# Substitutions in a nanobody against a DUF3253 domain-containing protein

The target, a DUF3253 domain-containing protein from Acidobacteriaceae: MKREESTIRATILHLLKQRGEGKTICPSEVARAIAGDTRSDWEPWMEPIRNVAAGMADEGRLQITQRGHPVNAATAKGPIRLRLP

The starting nanobody: QVQLQESGGGLVQAGGSLTLSCAVSGLTSSLLPVGWFRQAPGKEREFVAAILWGIGVAYYTDSVKGRFTISRDNAKNTVFLQMNSLKPEDTAVYYCAAKRRDSSGYPDSPSAFNYWGQGTQVTVSS

In silico complex, binder last:
């Protein structure tokens, strides 16, 4: 399966909708939802997911937080959370 | 244990449409994608389309994008493949297949899929 931006966008939005307004998800949940539970299968999705999430945030479709504070995913280091704006 | 049963195959003229169904039963909470592969005579089994069981996100091989749509009826654990604008090169045996979340391998590779239906013939005539 190609690591298509459209698959990643759809997965992020579906997981956030299932989780509910005001809740967050992490990129590894997105990766496992697409690629399954085996680390070698889902881990390569982490960077593409982070990049797509940053683009969605730039469009105003997503908020990215770290330790509860909004951050720029392109420059942030370490774990991030994704939420609906 | 998961069981898959296809239906809906048949003979159709080029440009026509068919809907394939796959009934999924058993321990479905362990599944990641459920989808369709096809095998034409003398060729290897190839990926067609799949839906991520838990979230309903679909993905397709390039040659069927825009013509085929995969969907799921959660109430009946049934996956559908709507095939439109059919071409003679779509002629094949179509297999429903499912992959476990804990099974390794790419989600469009036949060797990564754990459960298989018996297949249904789709024949597209000129």
């Amino acid at each position: 399966m190609k690591r298509e931006e459209s698959t990643i966008r759809a997965t992020i939005l579906h997981l956030l909708k299932q989780r509910g307004e005001g809740k967050t998800i992490c990129p590894s949940e997105v990766a496992r939802a697409i690629a399954g539970d085996t680390r070698s299968d889902w881990e390569p999705w982490m960077e593409p997911i982070r990049n797509v999430a940053a683009g969605m945030a730039d469009e105003g479709r997503l908020q990215i937080t770290q330790r509860g504070h909004p951050v720029n995913a392109a420059t942030a280091k370490g774990p991030i959370r994704l939420r609906l704006p | 244990q998961v069981q898959l049963q296809e239906s809906g195959g048949g003979l159709v003229q080029a440009g026509g449409s068919l809907t394939l169904s796959c009934a999924v039963s058993g321990l479905t909470s362990s599944l990641l994608p459920v989808g369709w592969f096809r095998q034409a005579p003398g060729k290897e089994r190839e990926f067609v389309a799949a839906i991520l069981w838990g979230i309903g996100v679909a993905y397709y091989t390039d040659s069927v994008k825009g013509r085929f749509t995969i969907s799921r009826d959660n109430a009946k654990n049934t996956v559908f493949l709507q095939m439109n604008s059919l071409k003679p090169e779509d002629t094949a045996v179509y297999y429903c297949a499912a992959k476990r979340r804990d099974s390794s391998g790419y989600p469009d590779s036949p060797s990564a899929f754990n459960y298989w239906g018996q297949g249904t013939q789709v024949t597209v005539s000129s």

The site spans the target's N-terminal helix, a helical stretch at Arg32 to Ala35, the loop from Gly36 to Thr38 and the helical residues just beyond it. The nanobody meets it mainly through its three binding loops, CDR1, CDR2 and CDR3. Numbering is sequential along each chain rather than by an antibody scheme.

Every structure and binding outcome here comes from computation, not experiment. Each variant changes the nanobody and is compared with the running best, initially the starting design.

## Variant 1: L52F

Is L52F predicted to strengthen or weaken the complex?

Result: It weakens the modelled complex greatly. Leu52 in CDR2 rests against the target's Ile34, a natural pairing of aliphatic side chains. Phenylalanine gives no reliable pose, perhaps because its rigid ring fits that space poorly. Leucine stays.

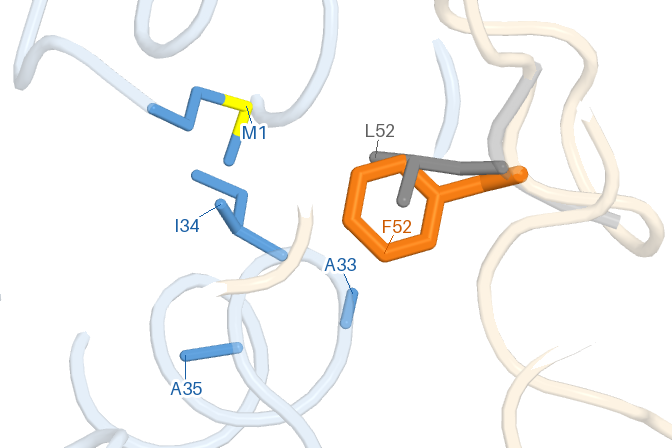
L52F laid onto the earlier pose near target Ala33 to Ala35, with the old side chain gray, the new one orange and target residues blue. Throughout, dashed lines are the polar contacts of just the one model drawn; the text follows the consensus of the predictions, so the two can differ.

## Variant 2: S103G

Does S103G strengthen the nanobody's predicted hold on the target?

Result: No, predicted binding gets far weaker. Ser103 in CDR3 only grazes the target's Thr38 and Asp41, too little contact to explain why the glycine variant cannot be placed with confidence. Glycine may make the loop too flexible. Serine stays.

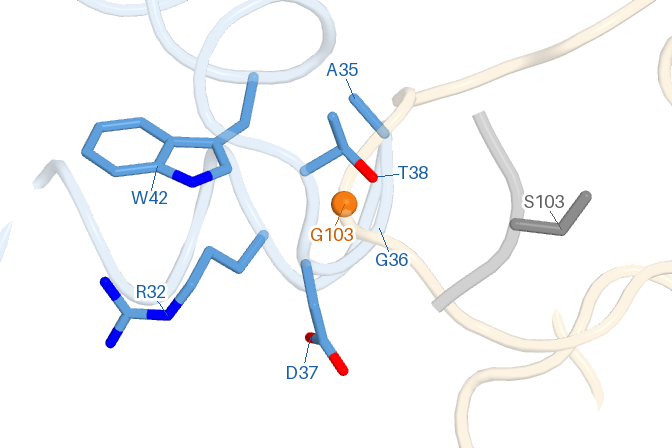
S103G laid onto the earlier pose near target Gly36, Asp37 and Thr38.

## Variant 3: L32N

What does L32N do to predicted binding?

Result: It weakens predicted binding sharply. Leu32 in CDR1 covers the target's Ile34, Ala35 and Gly36, where the helix ends. Asparagine trades that nonpolar surface for an amide, which may find no hydrogen-bond partner in this design. The pose becomes uncertain, and leucine stays.

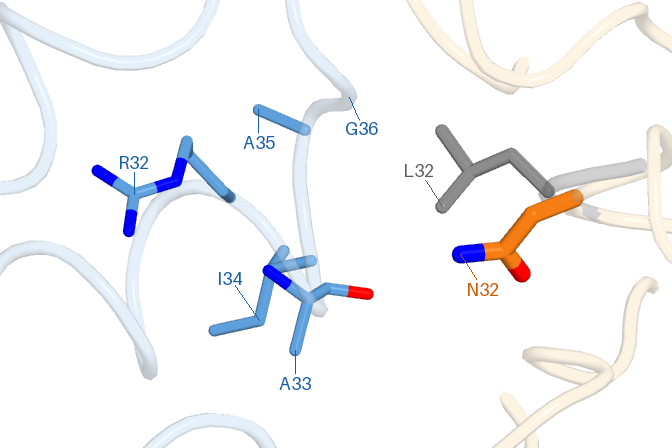
L32N laid onto the earlier pose beside target Arg32 to Gly36.

## Variant 4: D108W

Which is predicted to bind more strongly, D108W or the running best?

Result: The running best, by a wide predicted margin. Asp108 in CDR3 lies against the target's Met1 and hydrogen-bonds to its backbone. Tryptophan yields no dependable pose, possibly because this design cannot seat the large ring in place of that polar contact. Aspartate stays.

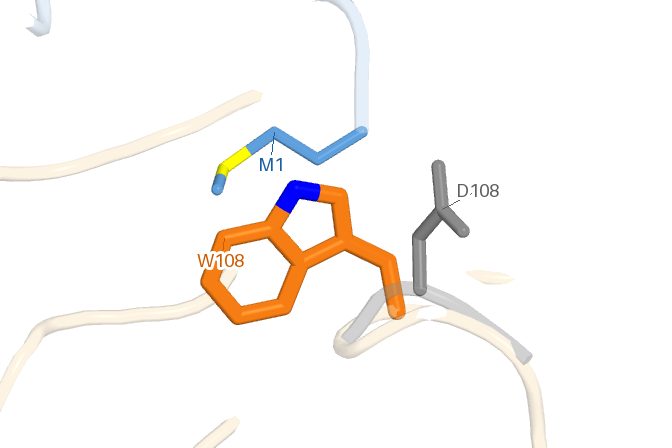
D108W laid onto the earlier pose beside target Met1.

## Variant 5: I55L

Is predicted binding with I55L tighter, looser or the same?

Result: Much looser, as modelled. Ile55 in CDR2 sits against Thr11 on the target's N-terminal helix. Leucine is equally large and similarly hydrophobic, yet leaves the pose unresolved, suggesting that isoleucine's branch near the backbone matters. Isoleucine stays.

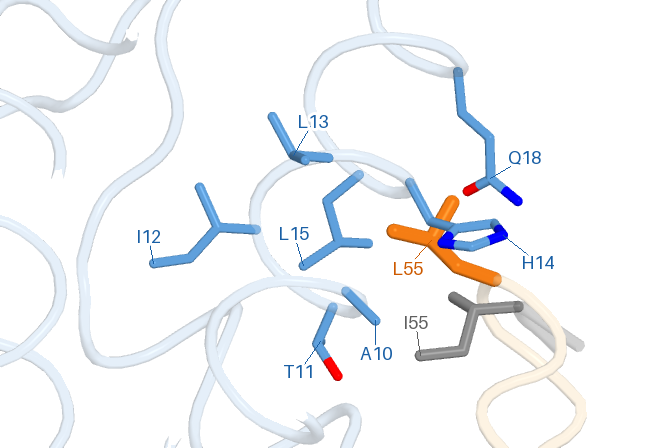
I55L laid onto the earlier pose near target Thr11, His14 and Leu15.

## Variant 6: L52E

Is L52E expected to strengthen or weaken the complex?

Result: It weakens the predicted complex severely, leaving no trustworthy pose. Glutamate replaces leucine's contact with the target's Ile34 with a charged group that is probably costly to bury against hydrocarbon. Leucine stays.

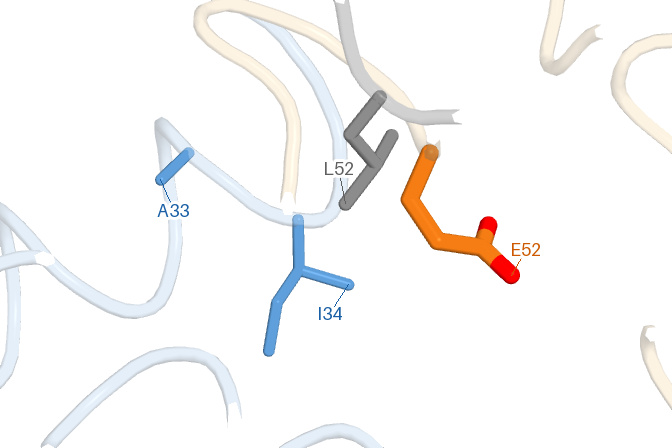
L52E beside target Ala33 and Ile34.

## Variant 7: L32N and D108W

Do L32N and D108W together strengthen the predicted hold on the target?

Result: No, predicted binding gets far weaker. The pair replaces both the CDR1 leucine over target Ile34 to Gly36 and the CDR3 aspartate at target Met1. As with each substitution alone, no clear pose emerges, and the pair is set aside.

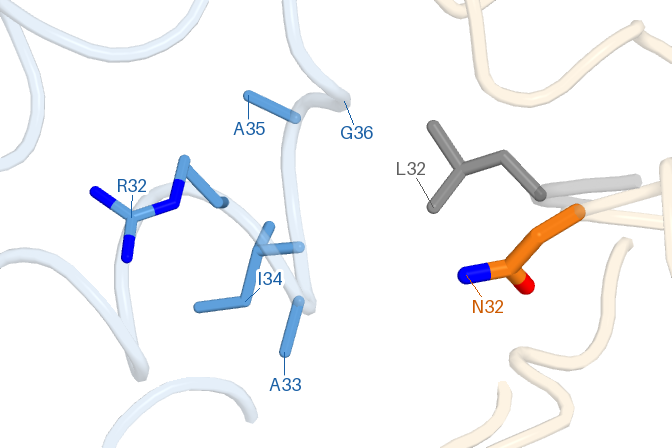
L32N laid onto the earlier pose near target Ile34, Ala35 and Gly36.

## Variant 8: L32V

What does L32V do to predicted binding?

Result: It plainly weakens predicted binding, though less drastically than L32N does. Valine keeps some nonpolar surface but is shorter than leucine and may not span the target's Ile34 to Gly36. Its pose is uncertain, and leucine stays.

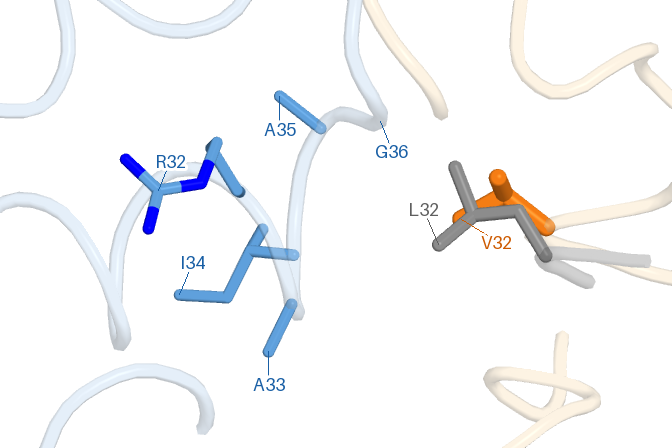
L32V beside target Arg32 to Gly36.

## Variant 9: V57L

Which is predicted to bind more strongly, V57L or the running best?

Result: The running best appears far stronger in the prediction. Val57 in CDR2 nestles against the target's Ala10 and His14, one helical turn apart. Leucine gives no settled pose, and its extra length may crowd the helix. Valine stays.

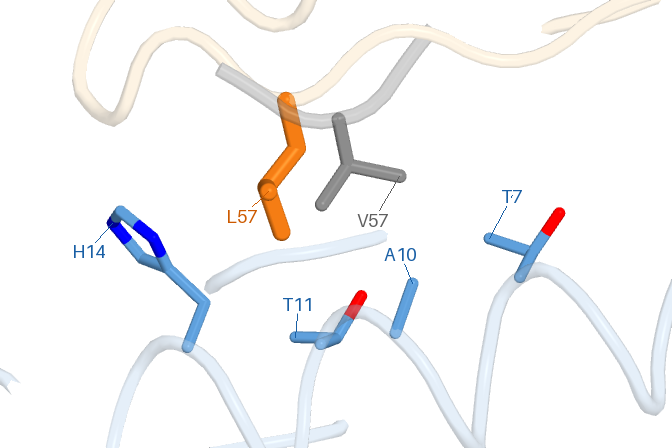
V57L beside target Thr7, Ala10, Thr11 and His14.

## Variant 10: L52V

Is predicted binding with L52V tighter, looser or the same?

Result: Far looser, as computed, with no reliable pose. Valine may fall short of the target's Ile34. With larger, smaller and charged replacements all faring badly, the position seems to need leucine's shape as well as its hydrophobicity. Leucine stays.

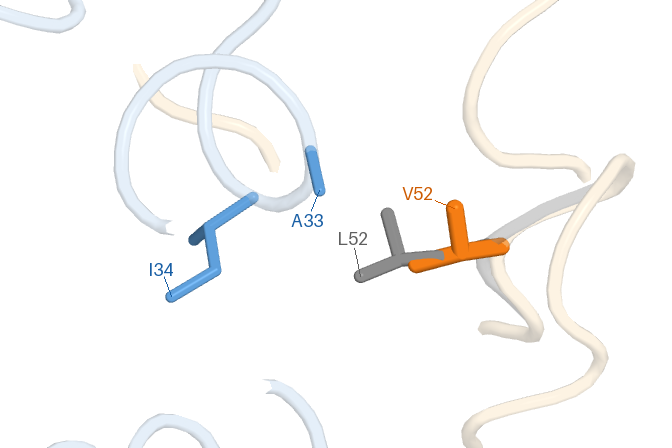
L52V beside target Ala33 and Ile34.

## Variant 11: I55R

Is I55R predicted to strengthen or weaken the complex?

Result: It weakens the modelled complex greatly. Arginine puts a long, charged chain where compact isoleucine meets the target's Thr11, and the variant cannot be confidently placed. Like I55L, it suggests a preference for isoleucine's shape, and is dropped.

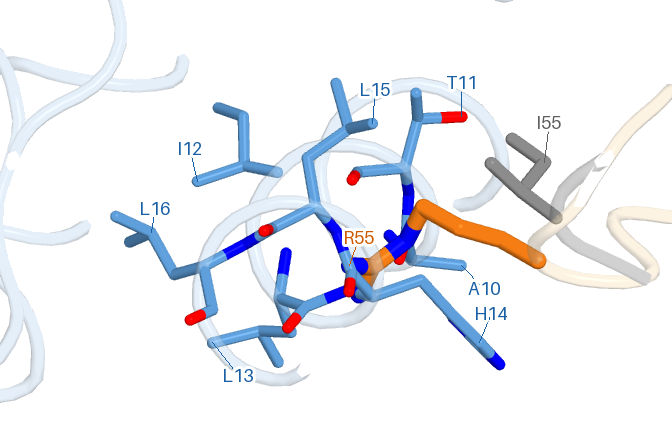
I55R laid onto the earlier pose near target Thr11, His14 and Leu15.

## Variant 12: V57I and D108W

Do V57I and D108W strengthen the predicted hold on the target?

Result: No, predicted binding drops steeply and the pose is unresolved. Isoleucine adds a carbon where valine meets target Ala10 and His14, while tryptophan replaces the aspartate at target Met1. D108W does badly alone, so V57I cannot be judged separately. Neither is kept.

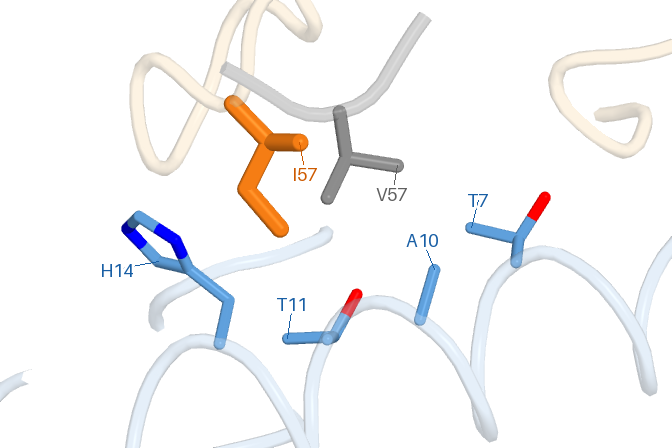
V57I beside target Thr7, Ala10, Thr11 and His14.

## Variant 13: L32S and P107S

What do L32S and P107S do to predicted binding?

Result: They weaken it greatly, and the prediction offers no dependable pose. Small polar serines replace the leucine over target Ile34 to Gly36 and the CDR3 proline against target Met1. Lost packing at either position, or a floppier CDR3, could be responsible. Neither is kept.

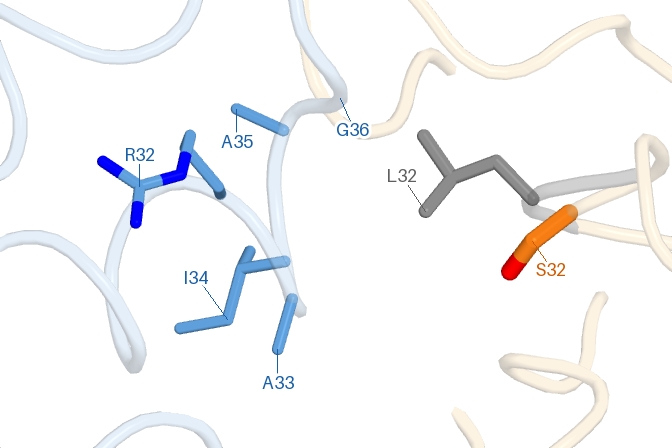
L32S laid onto the earlier pose beside target Arg32 to Gly36.

## Variant 14: L32N and V57I

Which is predicted to bind more strongly, L32N with V57I or the running best?

Result: The running best, by a large computed margin. The variant changes the contacts at target Ile34 to Gly36 and at Ala10 and His14, and its pose is uncertain. L32N alone could account for this, leaving the effect of V57I unknown. Both are dropped.

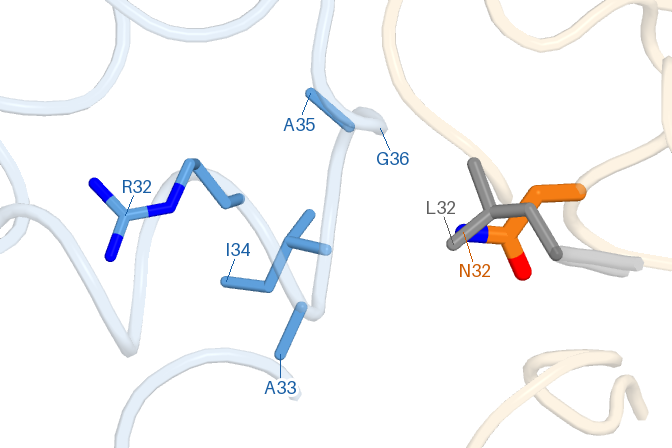
L32N near target Ile34, Ala35 and Gly36.

## Variant 15: G105Y

Is predicted binding with G105Y tighter, looser or the same?

Result: Much looser, as modelled. The backbone of Gly105 in CDR3 hydrogen-bonds to the target's Asp41. Tyrosine gives no clear pose, perhaps because its bulk blocks that close approach or the loop needs a bend that glycine permits. Glycine stays.

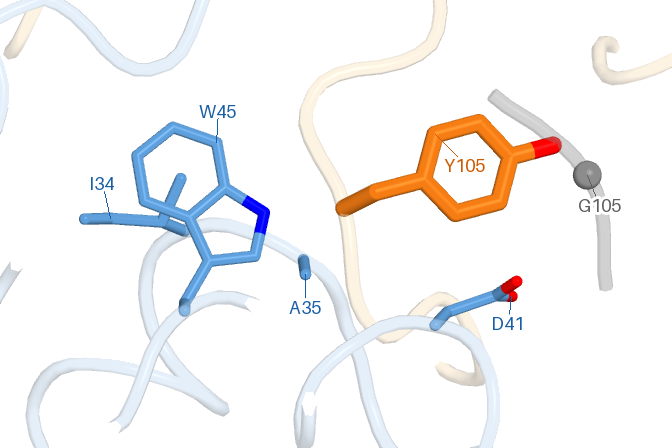
G105Y laid onto the earlier pose near target Ile34, Ala35, Asp41 and Trp45.

## Variant 16: P33N

Is P33N expected to strengthen or weaken the complex?

Result: It plainly strengthens the predicted complex. Neither proline nor asparagine at this CDR1 position touches the target consistently, so direct contacts do not explain the gain. Removing proline frees the backbone and restores an amide hydrogen, which may let the loop settle differently. The neighboring Leu32 now meets only target Ala35 and Gly36. The P33N design becomes the running best.

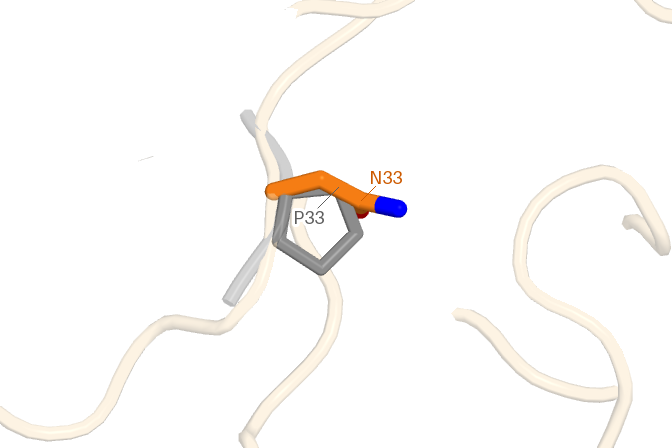
P33N, with no target residue close enough to be drawn.

## Variant 17: L32F and S103K

Do L32F and S103K strengthen the predicted hold on the target?

Result: No, predicted binding gets far weaker, with no trustworthy pose. Phenylalanine may be too bulky for leucine's place on target Ala35 and Gly36. Lysine, replacing the serine that skims target Thr38 and Asp41, could in principle pair with the aspartate but might disturb CDR3. Their effects cannot be separated, and neither is kept.

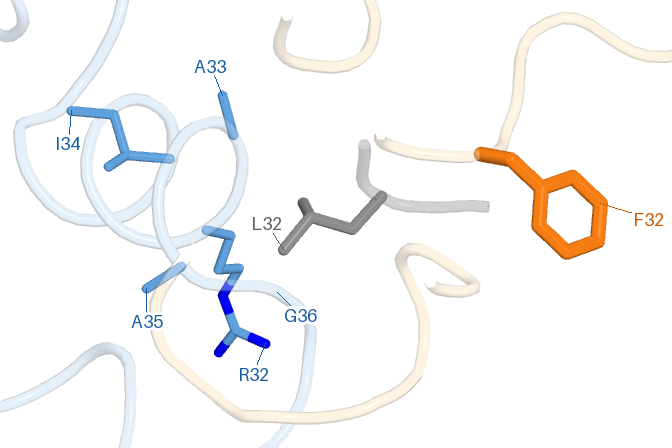
L32F laid onto the earlier pose beside target Arg32 to Gly36.

## Variant 18: L32N and D108W

What do L32N and D108W do to predicted binding when Asn33 is present?

Result: They strengthen predicted binding greatly. Where leucine only packed, Asn32 hydrogen-bonds to the backbone of target Ala33 and Ile34 while still touching Gly36. An amide suits the end of a helix, where backbone carbonyls lack their usual partners. Trp108 gives up the aspartate's contacts with target Met1 and spreads its ring across Arg3, Glu4, Thr7 and Trp45, a much broader surface.

Other hydrogen bonds appear too. The nanobody's Asn33 and Lys99 reach the backbone of target Ile34 and Ala35, respectively, and its Asp102 backbone bonds to target Thr38. In exchange, the nanobody's Ile55 leaves target Thr11, Tyr59 leaves Met1, and Asp62 loses its salt bridge to Lys2.

The same pair fares very badly in variant 7, which differs only in having Pro33, so the predicted benefit depends on P33N. Perhaps the freer CDR1 can bring both asparagines to the helix end. How the gain divides between L32N and D108W is unknown. Both join P33N in the running best.

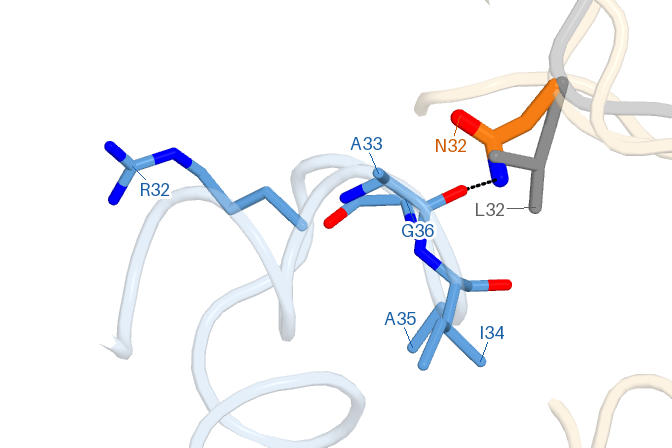
L32N beside target Ala33, Ile34, Ala35 and Gly36.

## Variant 19: N32K and P107I

Which is predicted to bind more strongly, N32K with P107I or the running best?

Result: The running best is predicted to be far stronger, and the variant's pose is unresolved. Lysine is probably too long to reproduce asparagine's bonds to the backbone of target Ala33 and Ile34. Isoleucine removes the rigid ring of Pro107, which now rests on target Ile34. Either could cause the loss, and neither is kept.

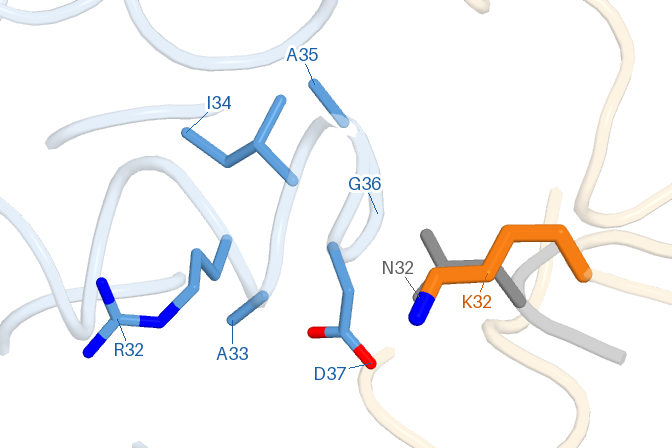
N32K beside target Arg32 to Asp37.

## What the predictions favor at this target

The best design is variant 18, carrying L32N, P33N and D108W. It has a confidently modelled interface and is predicted to bind far better than the starting nanobody.

Its sequence: QVQLQESGGGLVQAGGSLTLSCAVSGLTSSLNNVGWFRQAPGKEREFVAAILWGIGVAYYTDSVKGRFTISRDNAKNTVFLQMNSLKPEDTAVYYCAAKRRDSSGYPWSPSAFNYWGQGTQVTVSS

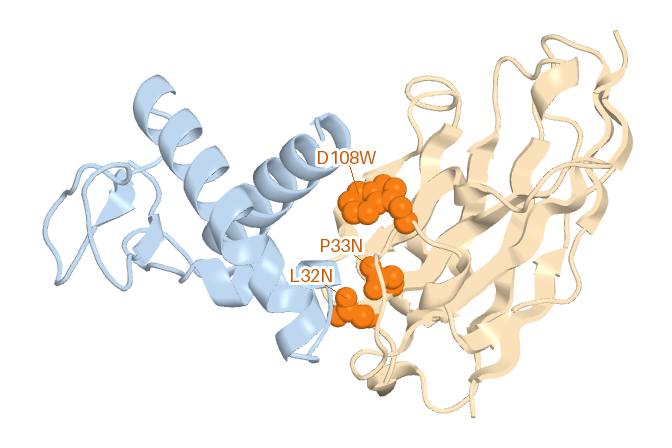
The whole final complex, with the target pale blue, the nanobody pale orange and side chains that differ from the start as orange spheres.

The predictions favor hydrogen-bond donors facing the target's backbone at Ala33 to Ala35, supplied by the nanobody's Asn32, Asn33 and Lys99. They also favor closely fitted nonpolar side chains: Leu52 and Pro107 on target Ile34, Val57 on Ala10 and His14, and Ile55 on His14 and Leu15, with its backbone bonded to His14.

In CDR3, the modelled interface uses aromatic rings. Trp108 covers target Arg3, Glu4, Thr7 and Trp45, while Tyr106 lies against Glu4 and Trp45 and hydrogen-bonds to Arg3 and Glu4. Arg101 provides a positive charge for target Asp37, and the backbones of Arg101, Asp102 and Gly105 bond to target Asp37, Thr38 and Asp41, respectively.

The predictions argue against resizing the nanobody's Leu52, lengthening Val57 to leucine, reshaping Ile55, or putting charge at 52 or 55. They also disfavor glycine at 103 and bulk at 105. Above all, they favor Asn32 and Trp108 as a pair with Asn33, and warn against either while proline remains at 33.